The surface this nanobody covers is mostly helical, a patch of alanines and leucines with charged side chains among them. It belongs to a helix-turn-helix protein from Microbacterium, and the sequence used may be just one domain. Every structure here is computed, and the effect of each mutation is inferred from a model's assessment of the interface, with nothing measured.

Target sequence: MPRPPASITDPQSAQKAARLGGLLGAARRSVGISQQRLAEQAGVSIGSVAKLEAGRNPEPGFFLVARVVSALSHAMSAPKRSALQADVHAFFQQ

Starting nanobody: QVQLVESGGGLVQAGGSLRLSCAASGSISDFYIMGWYRQAPGKQRELVAAIGKLGGTNYADSVKGRFTLSRDNAKNTVYLQMNSLKPEDTAVYYCNVNDDEDYWGQGTQVTVSS

Folding the sequences together gives this model.
């Protein structure tokens, strides 16, 4: 059966959005780049990055997350990149 | 400044277990990745295990299945459970945060006797 649309007022959707936003924000800060720089490198709007990091996108599209993760990965050492990939994989298995 | 306090090292017989812990504190905005490296005499420092903010783990091939890394985000602390220890695990074990060259502890000695 198809899932109902996610809503930020739904507690489970809000918790997932906050977890993903927190992860991506922490990863971006660990490599020392701005939201604007990340948006440019990922080919997405700064508003999309800001909303995603703030936990205000309860059902981000796969390509949005993939673009952001790819852009972050290019700035990372191998251990950071591997940790990001493992966390993102676990997030989408939920 | 980031402070790292490692503990749990020691001398153990082969086949034994040890649990290392590393508590991180200080003025850093995020503890994104935490983990352990080790260095044996005359060898280069190598990654042992790292854990991401959501609990995703990565292990060196030589320790997979024997070592388990876990993380308590509220305390910014990681724990390395080391089981089935072998003499080749003998090294100084260093905690590291964000894979940052400047944030290393003094290390804790692990010695595994045959």
């Amino acid at each position: 059966m198809p899932r109902p649309p996610a809503s930020i007022t739904d507690p489970q959707s809000a918790q997932k959005a906050a977890r993903l936003g927190g992860l991506l924000g922490a990863a971006r800060r660990s490599v020392g780049i701005s939201q604007q720089r990340l948006a440019e490198q990922a080919g997405v709007s700064i508003g999309s990055v800001a909303k995603l990091e703030a936990g205000r996108n309860p059902e981000p599209g796969f390509f949005l997350v993939a673009r952001v993760v790819s852009a972050l990965s290019h700035a990372m050492s191998a251990p950071k990149r591997s940790a990001l990939q493992a966390d993102v994989h676990a997030f989408f298995q939920q | 400044q980031v402070q790292l306090v490692e503990s749990g090292g020691g001398l153990v017989q082969a086949g034994g277990s040890l649990r290392l812990s590393c508590a991180a504190s200080g003025s850093i905005s995020d503890f994104y990745i935490m983990g352990w490296y080790r260095q044996a005499p005359g060898k280069q420092r190598e990654l042992v295990a790292a854990i991401g903010k959501l609990g995703g783990t990565n292990y060196a091939d030589s320790v997979k299945g024997r070592f388990t890394l876990s993380r308590d985000n509220a305390k910014n602390t990681v724990y390395l459970q080391m089981n089935s220890l072998k003499p080749e695990d003998t090294a100084v074990y260093y905690c590291n945060v964000n894979d940052d060259e400047d944030y290393w502890g003094q290390g804790t000695q692990v010695t595994v006797s045959s």

Residues are numbered sequentially along each chain, without an antibody numbering scheme. Each mutant is built from and compared with the baseline, the best design up to that point. All mutations are in the binder.

## Mutant 1

What happens with S29T and L54R together? In CDR1, binder S29 only grazes target R29. In CDR2, L54 rests against target L23 and D87, and its backbone hydrogen-bonds to D87.

Predicted affinity falls sharply, and the model cannot place the binder reliably. Arginine may be too long and polar for a spot beside a leucine, though S29T could also contribute.

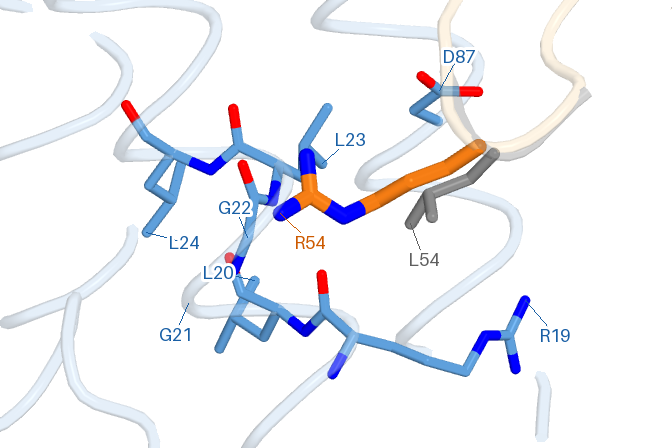
L54R, overlaid on the baseline pose near target R19, L23 and D87, with the old side chain gray, the new one orange and target residues blue. The close-ups each come from a single predicted structure, whose polar contacts are dashed; the description keeps to bonds found in a majority of the models.

## Mutant 2

How does L54Y fare alone, putting an aromatic ring where leucine meets target L23 and D87?

It brings a large fall in predicted affinity, with no dependable binding pose. Tyrosine is largely hydrophobic too, so its bulk and rigid shape are the likelier difficulty.

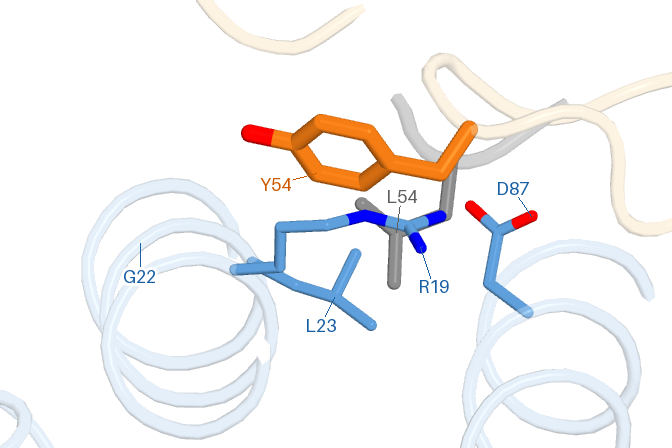
L54Y beside target R19, G22, L23 and D87.

## Mutant 3

Binder G52, in CDR2, makes only faint contact with target A83 and D87. What does G52S do?

Predicted affinity falls steeply, and the binder's position becomes uncertain. Glycine may leave room for the loop to approach the helix, or allow a backbone shape that other residues resist.

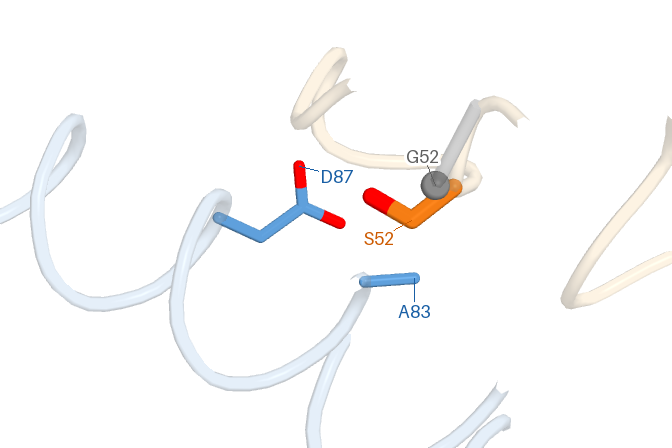
G52S, overlaid on the baseline pose near target A83 and D87.

## Mutant 4

What follows from K53I with D99S? Binder K53 lies against target L23 and A26, with a backbone hydrogen bond to D87. In CDR3, D99 hydrogen-bonds to target S77 and touches P79.

Predicted affinity rises, and this becomes the baseline. I53 keeps the L23 contact and the D87 bond, S99 makes a backbone hydrogen bond to target K80, and binder L54 gains contact with target R19. Isoleucine plausibly suits a nonpolar neighbor better than lysine does, but the two mutations cannot be credited separately.

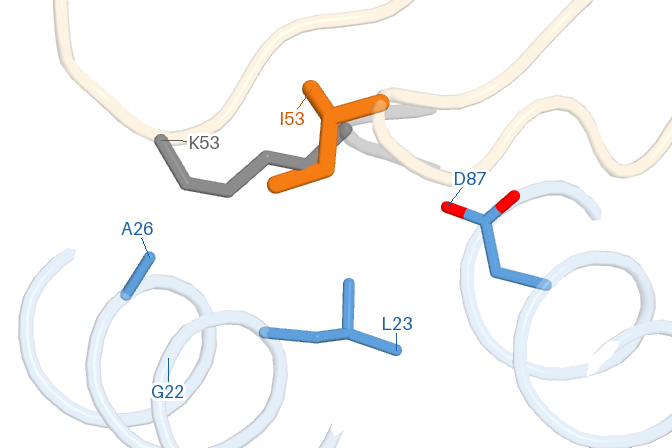
K53I among target G22, L23, A26 and D87.

## Mutant 5

In CDR1, binder I33 now sits against target K80 and A83. Does its isomer, introduced by I33L, behave differently?

Yes, predicted affinity rises, and L33 is carried forward. It touches target P79 and A83. Nearby, binder D30 gains contact with target R29, and Y32 with A26 and A27, while binder F31 leaves target L23, A26 and A27. Leucine branches farther from the backbone, which may let CDR1 settle more comfortably.

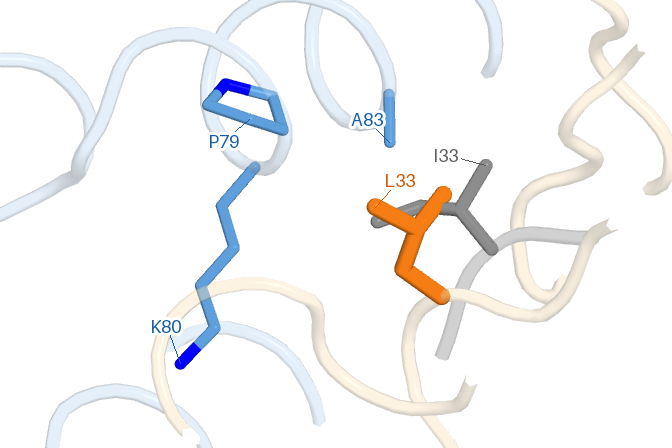
I33L next to target P79, K80 and A83.

## Mutant 6

What is the effect of Y32F plus D100R? Binder Y32 nestles among target A26, A27, S30, M76 and K80 and hydrogen-bonds to the L84 backbone. Binder D100 hydrogen-bonds to target S77 and lies against K80, forming a salt bridge.

The pair raises predicted affinity and joins the baseline. F32 keeps the ring's neighbors and trades the hydrogen bond for packing against L84. R100 touches target G32 in place of the aspartate's partners. Binder D30 loses packing with target R29, as S99 does with P79. A plain ring may suit this mostly nonpolar site, but neither mutation is isolated, and the contacts alone do not explain the gain.

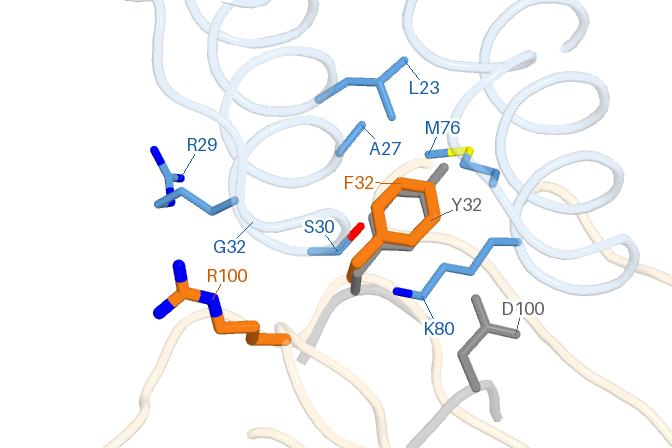
Y32F and D100R with target A27, R29, S30, G32, M76 and K80.

## Mutant 7

How do L33F and L54S combine? In the current baseline, binder L33 touches target P79, K80 and A83. L54 touches target L23, D87 and F91 and keeps its backbone bond to D87.

Predicted affinity falls. Of L33's partners, F33 retains only A83. S54 forms backbone bonds to D87 and Q94 and still meets F91, but loses L23. Binder L47 gains target P79, while R100 leaves G32. Reduced hydrophobic packing at either mutated position could be responsible.

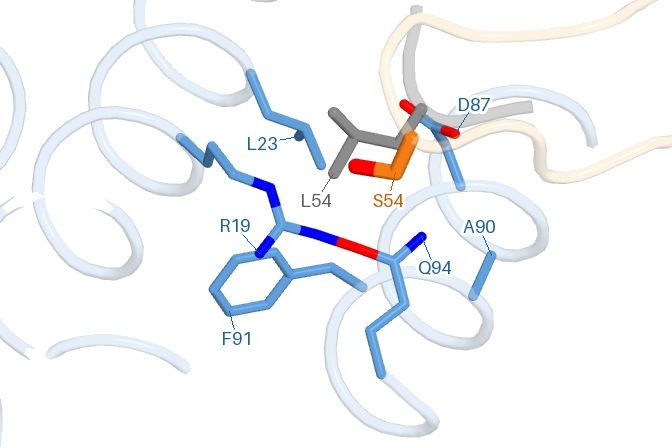
L54S near target L23, D87, A90, F91 and Q94.

## Mutant 8

Binder L54 spans target L23, D87 and F91, whereas S99 now just brushes target S30 and K80. What comes of L54V with S99R?

The result is a fall in predicted affinity. V54 preserves leucine's contacts and adds target A90. R99, however, sits near the like-charged target R29, and binder D30 loses its salt bridge to that arginine. Repulsion is a plausible cause, though valine cannot be cleared.

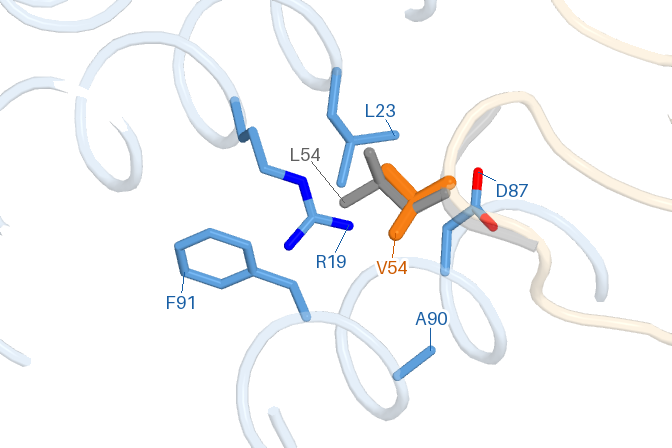
L54V near target R19, L23, D87, A90 and F91.

## Mutant 9

What if G52K places a positive charge where the binder's glycine skims target A83 and D87?

Predicted affinity falls a long way, and no convincing pose emerges. Lysine could in principle pair with D87, but the serine result suggests that a side chain is hard to accommodate here.

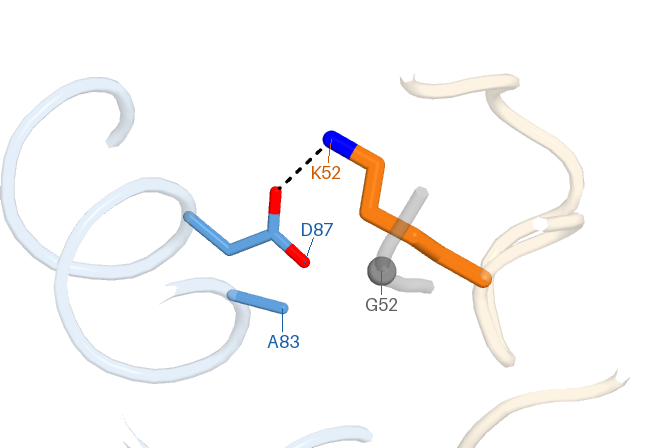
G52K beside target A83 and D87.

## Mutant 10

How does the binder respond to G52R with G55Y? Its G52 lies lightly against target A83 and D87, and G55 makes a backbone hydrogen bond to D87.

The fall in predicted affinity is large, and the pose is unresolved. Two bulky residues probably crowd or reshape the loop. Losing G52 may be enough by itself, so little can be concluded about G55.

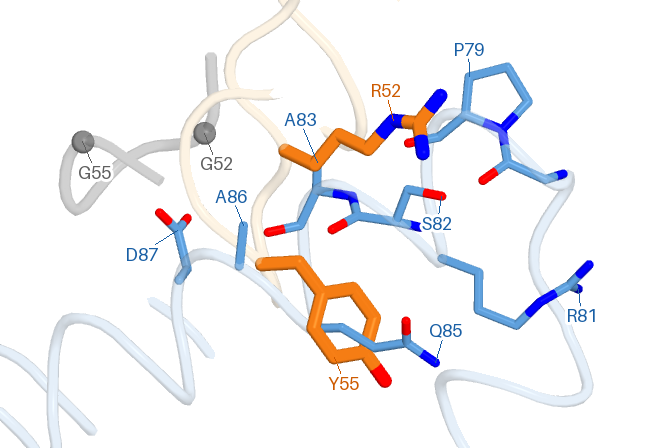
G52R and G55Y, overlaid on the baseline pose near target P79, S82, A83, A86 and D87.

## Mutant 11

Binder G56 also hydrogen-bonds to target D87 through its backbone. What does G56E change?

Predicted affinity falls heavily, leaving the model unsure where the binder sits. Glutamate would bring negative charge close to D87, and giving up glycine may also strain the turn.

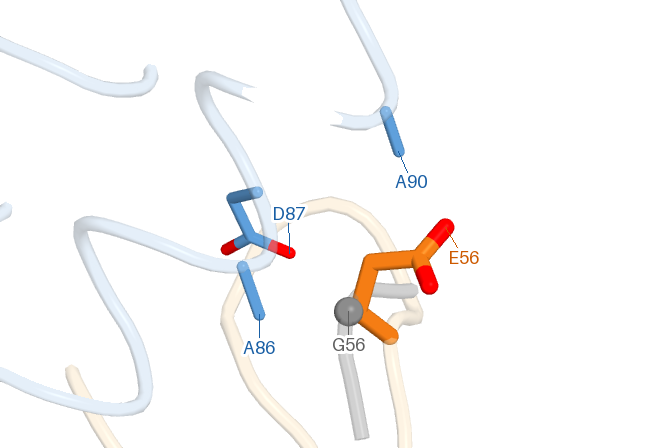
G56E near target A86, D87 and A90.

## Mutant 12

What about G56A and R100K? Binder G56 supplies a backbone bond to target D87, and R100 rests on target G32.

Predicted affinity again falls sharply. Yet A56 keeps the bond and lies against target A86 and D87, and K100 still touches G32, so the contacts offer no explanation. A need for glycine in the turn would fit both substitutions at position 56, but R100K may share the cost.

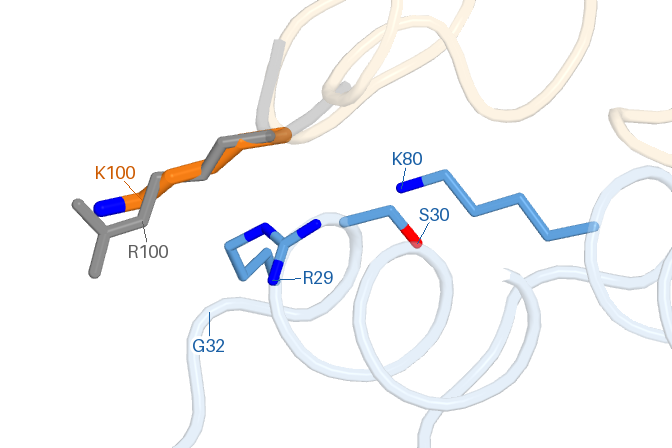
R100K with target R29, S30, G32 and K80.

## Mutant 13

Where does G52F lead, setting a hydrophobic ring where the binder's glycine narrowly meets target A83 and D87?

It leads to a steep fall in predicted affinity and no trustworthy pose. Polar, charged and aromatic replacements now behave alike, which points to space or backbone geometry as the constraint.

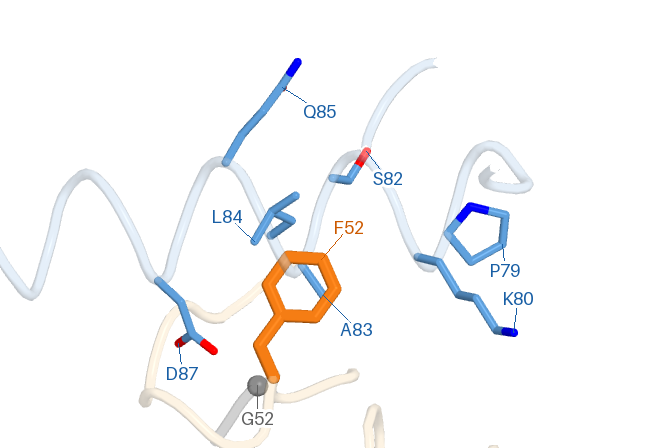
G52F, overlaid on the baseline pose near target K80, A83, L84 and D87.

## Mutant 14

Binder S99 has only glancing contact with target S30 and K80. What does the larger side chain of S99L do?

It lowers predicted affinity. L99 comes near target A26, R29, S30 and K80 without fitting snugly against any of them. Together with the arginine mutant, this suggests that extra bulk finds no useful pocket here.

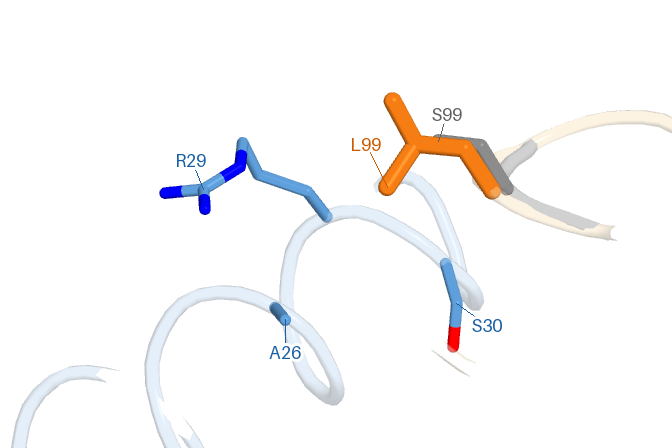
S99L near target A26, R29 and S30.

## Mutant 15

How does G52L do alongside N98D? Binder G52 is at the edge of contact with target A83 and D87, while N98, in CDR3, hydrogen-bonds to target K80.

A large fall in predicted affinity follows, without a settled pose. Aspartate might complement K80, but any such effect is probably masked by the loss of G52.

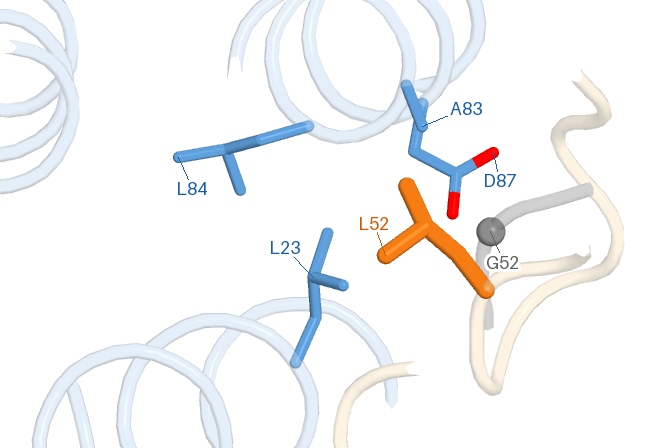
G52L among target L23, A83, L84 and D87.

## Mutant 16

What happens when L54V is paired with N98L? Binder L54 contacts target L23, D87 and F91, and N98 holds its hydrogen bond to target K80.

Predicted affinity falls far below the baseline, and the placement is unreliable. Valine kept the interface in mutant 8, so suspicion rests more on L98, whose side chain cannot hydrogen-bond. Neither mutation is tested alone, however.

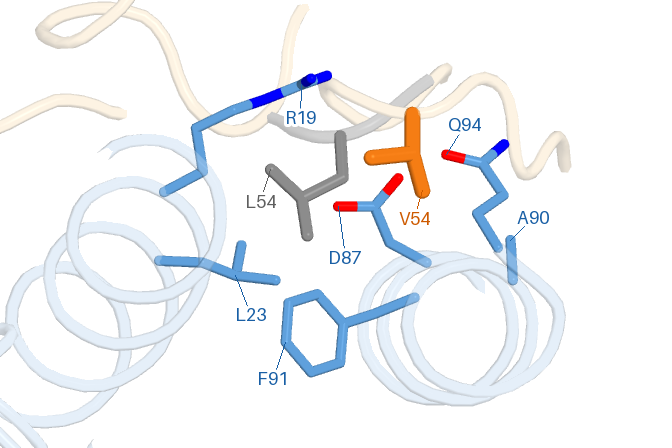
L54V with target R19, L23, D87, F91 and Q94.

## Mutant 17

Binder F32 fits among target A26, A27, S30, M76, K80 and L84, and the I53 backbone bonds to target D87. What do F32Y and I53P do together?

Predicted affinity falls markedly, and the model finds no arrangement it trusts. Earlier baselines accommodated tyrosine at position 32, making proline the likelier cause. It restricts the backbone and lacks the amide hydrogen needed to donate a bond to D87.

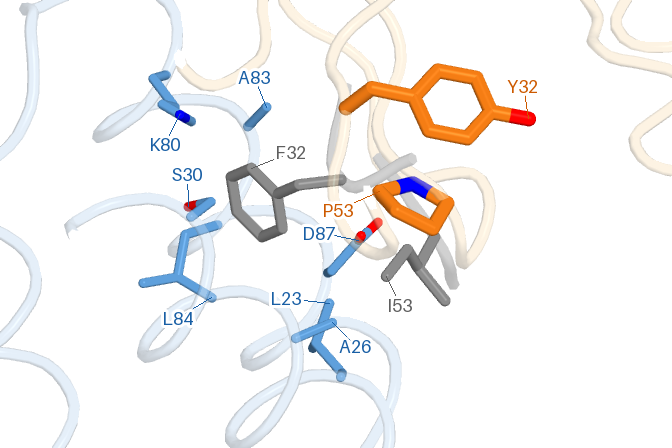
F32Y and I53P near target A26, S30, K80, L84 and D87.

## Mutant 18

Binder D30 forms a salt bridge with target R29. How does D30F compare?

Its predicted affinity is much lower. F30 leans against target A26, but the salt bridge is gone. A small hydrophobic contact apparently cannot replace the charge pair.

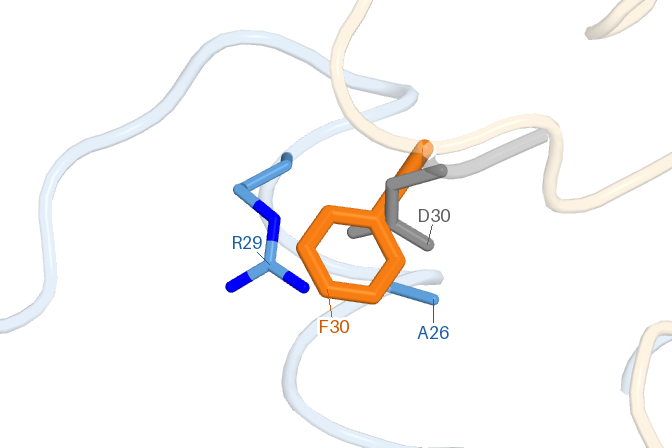
D30F beside target A26 and R29.

## Mutant 19

What does F32V do at the site where the binder's ring meets target A26, A27, S30, M76, K80 and L84?

Predicted affinity falls greatly, and V32 makes no consistent contact with the target. Valine is hydrophobic but probably too short to span a site that both phenylalanine and tyrosine can fill.

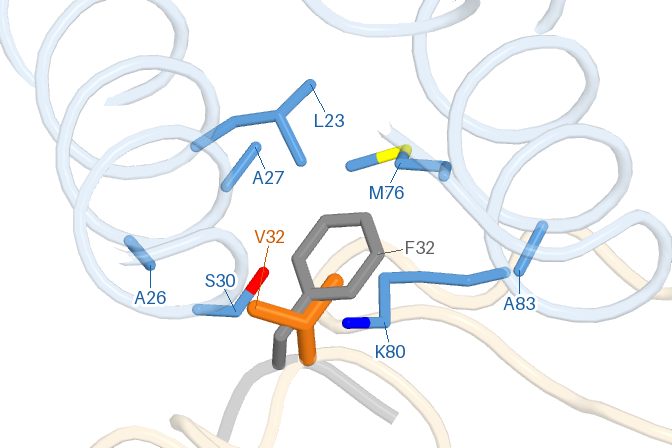
F32V with target A26, A27, S30, M76 and K80.

## The resulting design

The best design overall is mutant 6, carrying Y32F, I33L, K53I, D99S and D100R. Its predicted affinity is far above that of the starting nanobody, although the modelled interface is only moderately confident.

Final sequence: QVQLVESGGGLVQAGGSLRLSCAASGSISDFFLMGWYRQAPGKQRELVAAIGILGGTNYADSVKGRFTLSRDNAKNTVYLQMNSLKPEDTAVYYCNVNSREDYWGQGTQVTVSS

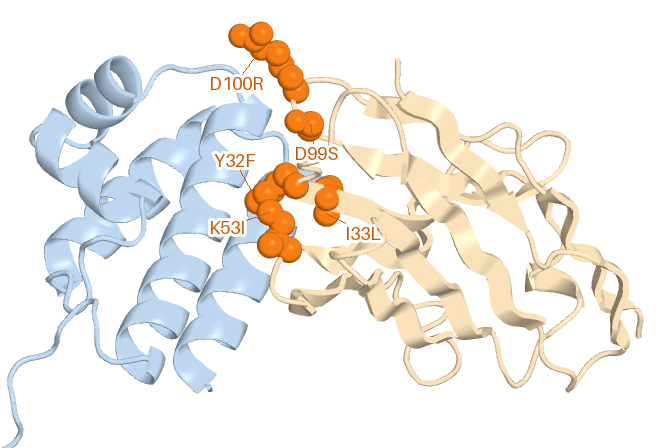
The final complex, with the target pale blue, the binder pale orange and the side chains that differ from the start as orange spheres.

## What this target wants

In CDR1, the predictions favor an aromatic ring at binder position 32, reaching from target A26 and A27 across to M76 and L84. They favor leucine at 33, against target P79, K80 and A83, and aspartate at 30 to pair with target R29.

In CDR2, the backbone of binder residues 53 to 56 hydrogen-bonds to target D87. The preferred loop keeps glycine at 52 and 56, and probably at 55, with isoleucine at 53 and leucine at 54 beside target L23 and F91. Just beyond, binder N58 bonds to the backbone of target S82, though it is never varied.

In CDR3, the favored design has N98 bonding to target K80, a small serine at 99 and R100 against target G32. The evidence for 98 and 100 comes only from paired mutations.

The predictions argue against any side chain at binder position 52, tyrosine at 54, glutamate at 56, a short side chain at 32, bulk at 99 and loss of the charge at 30. More tentatively, they disfavor proline at 53 and added positive charge close to target R29.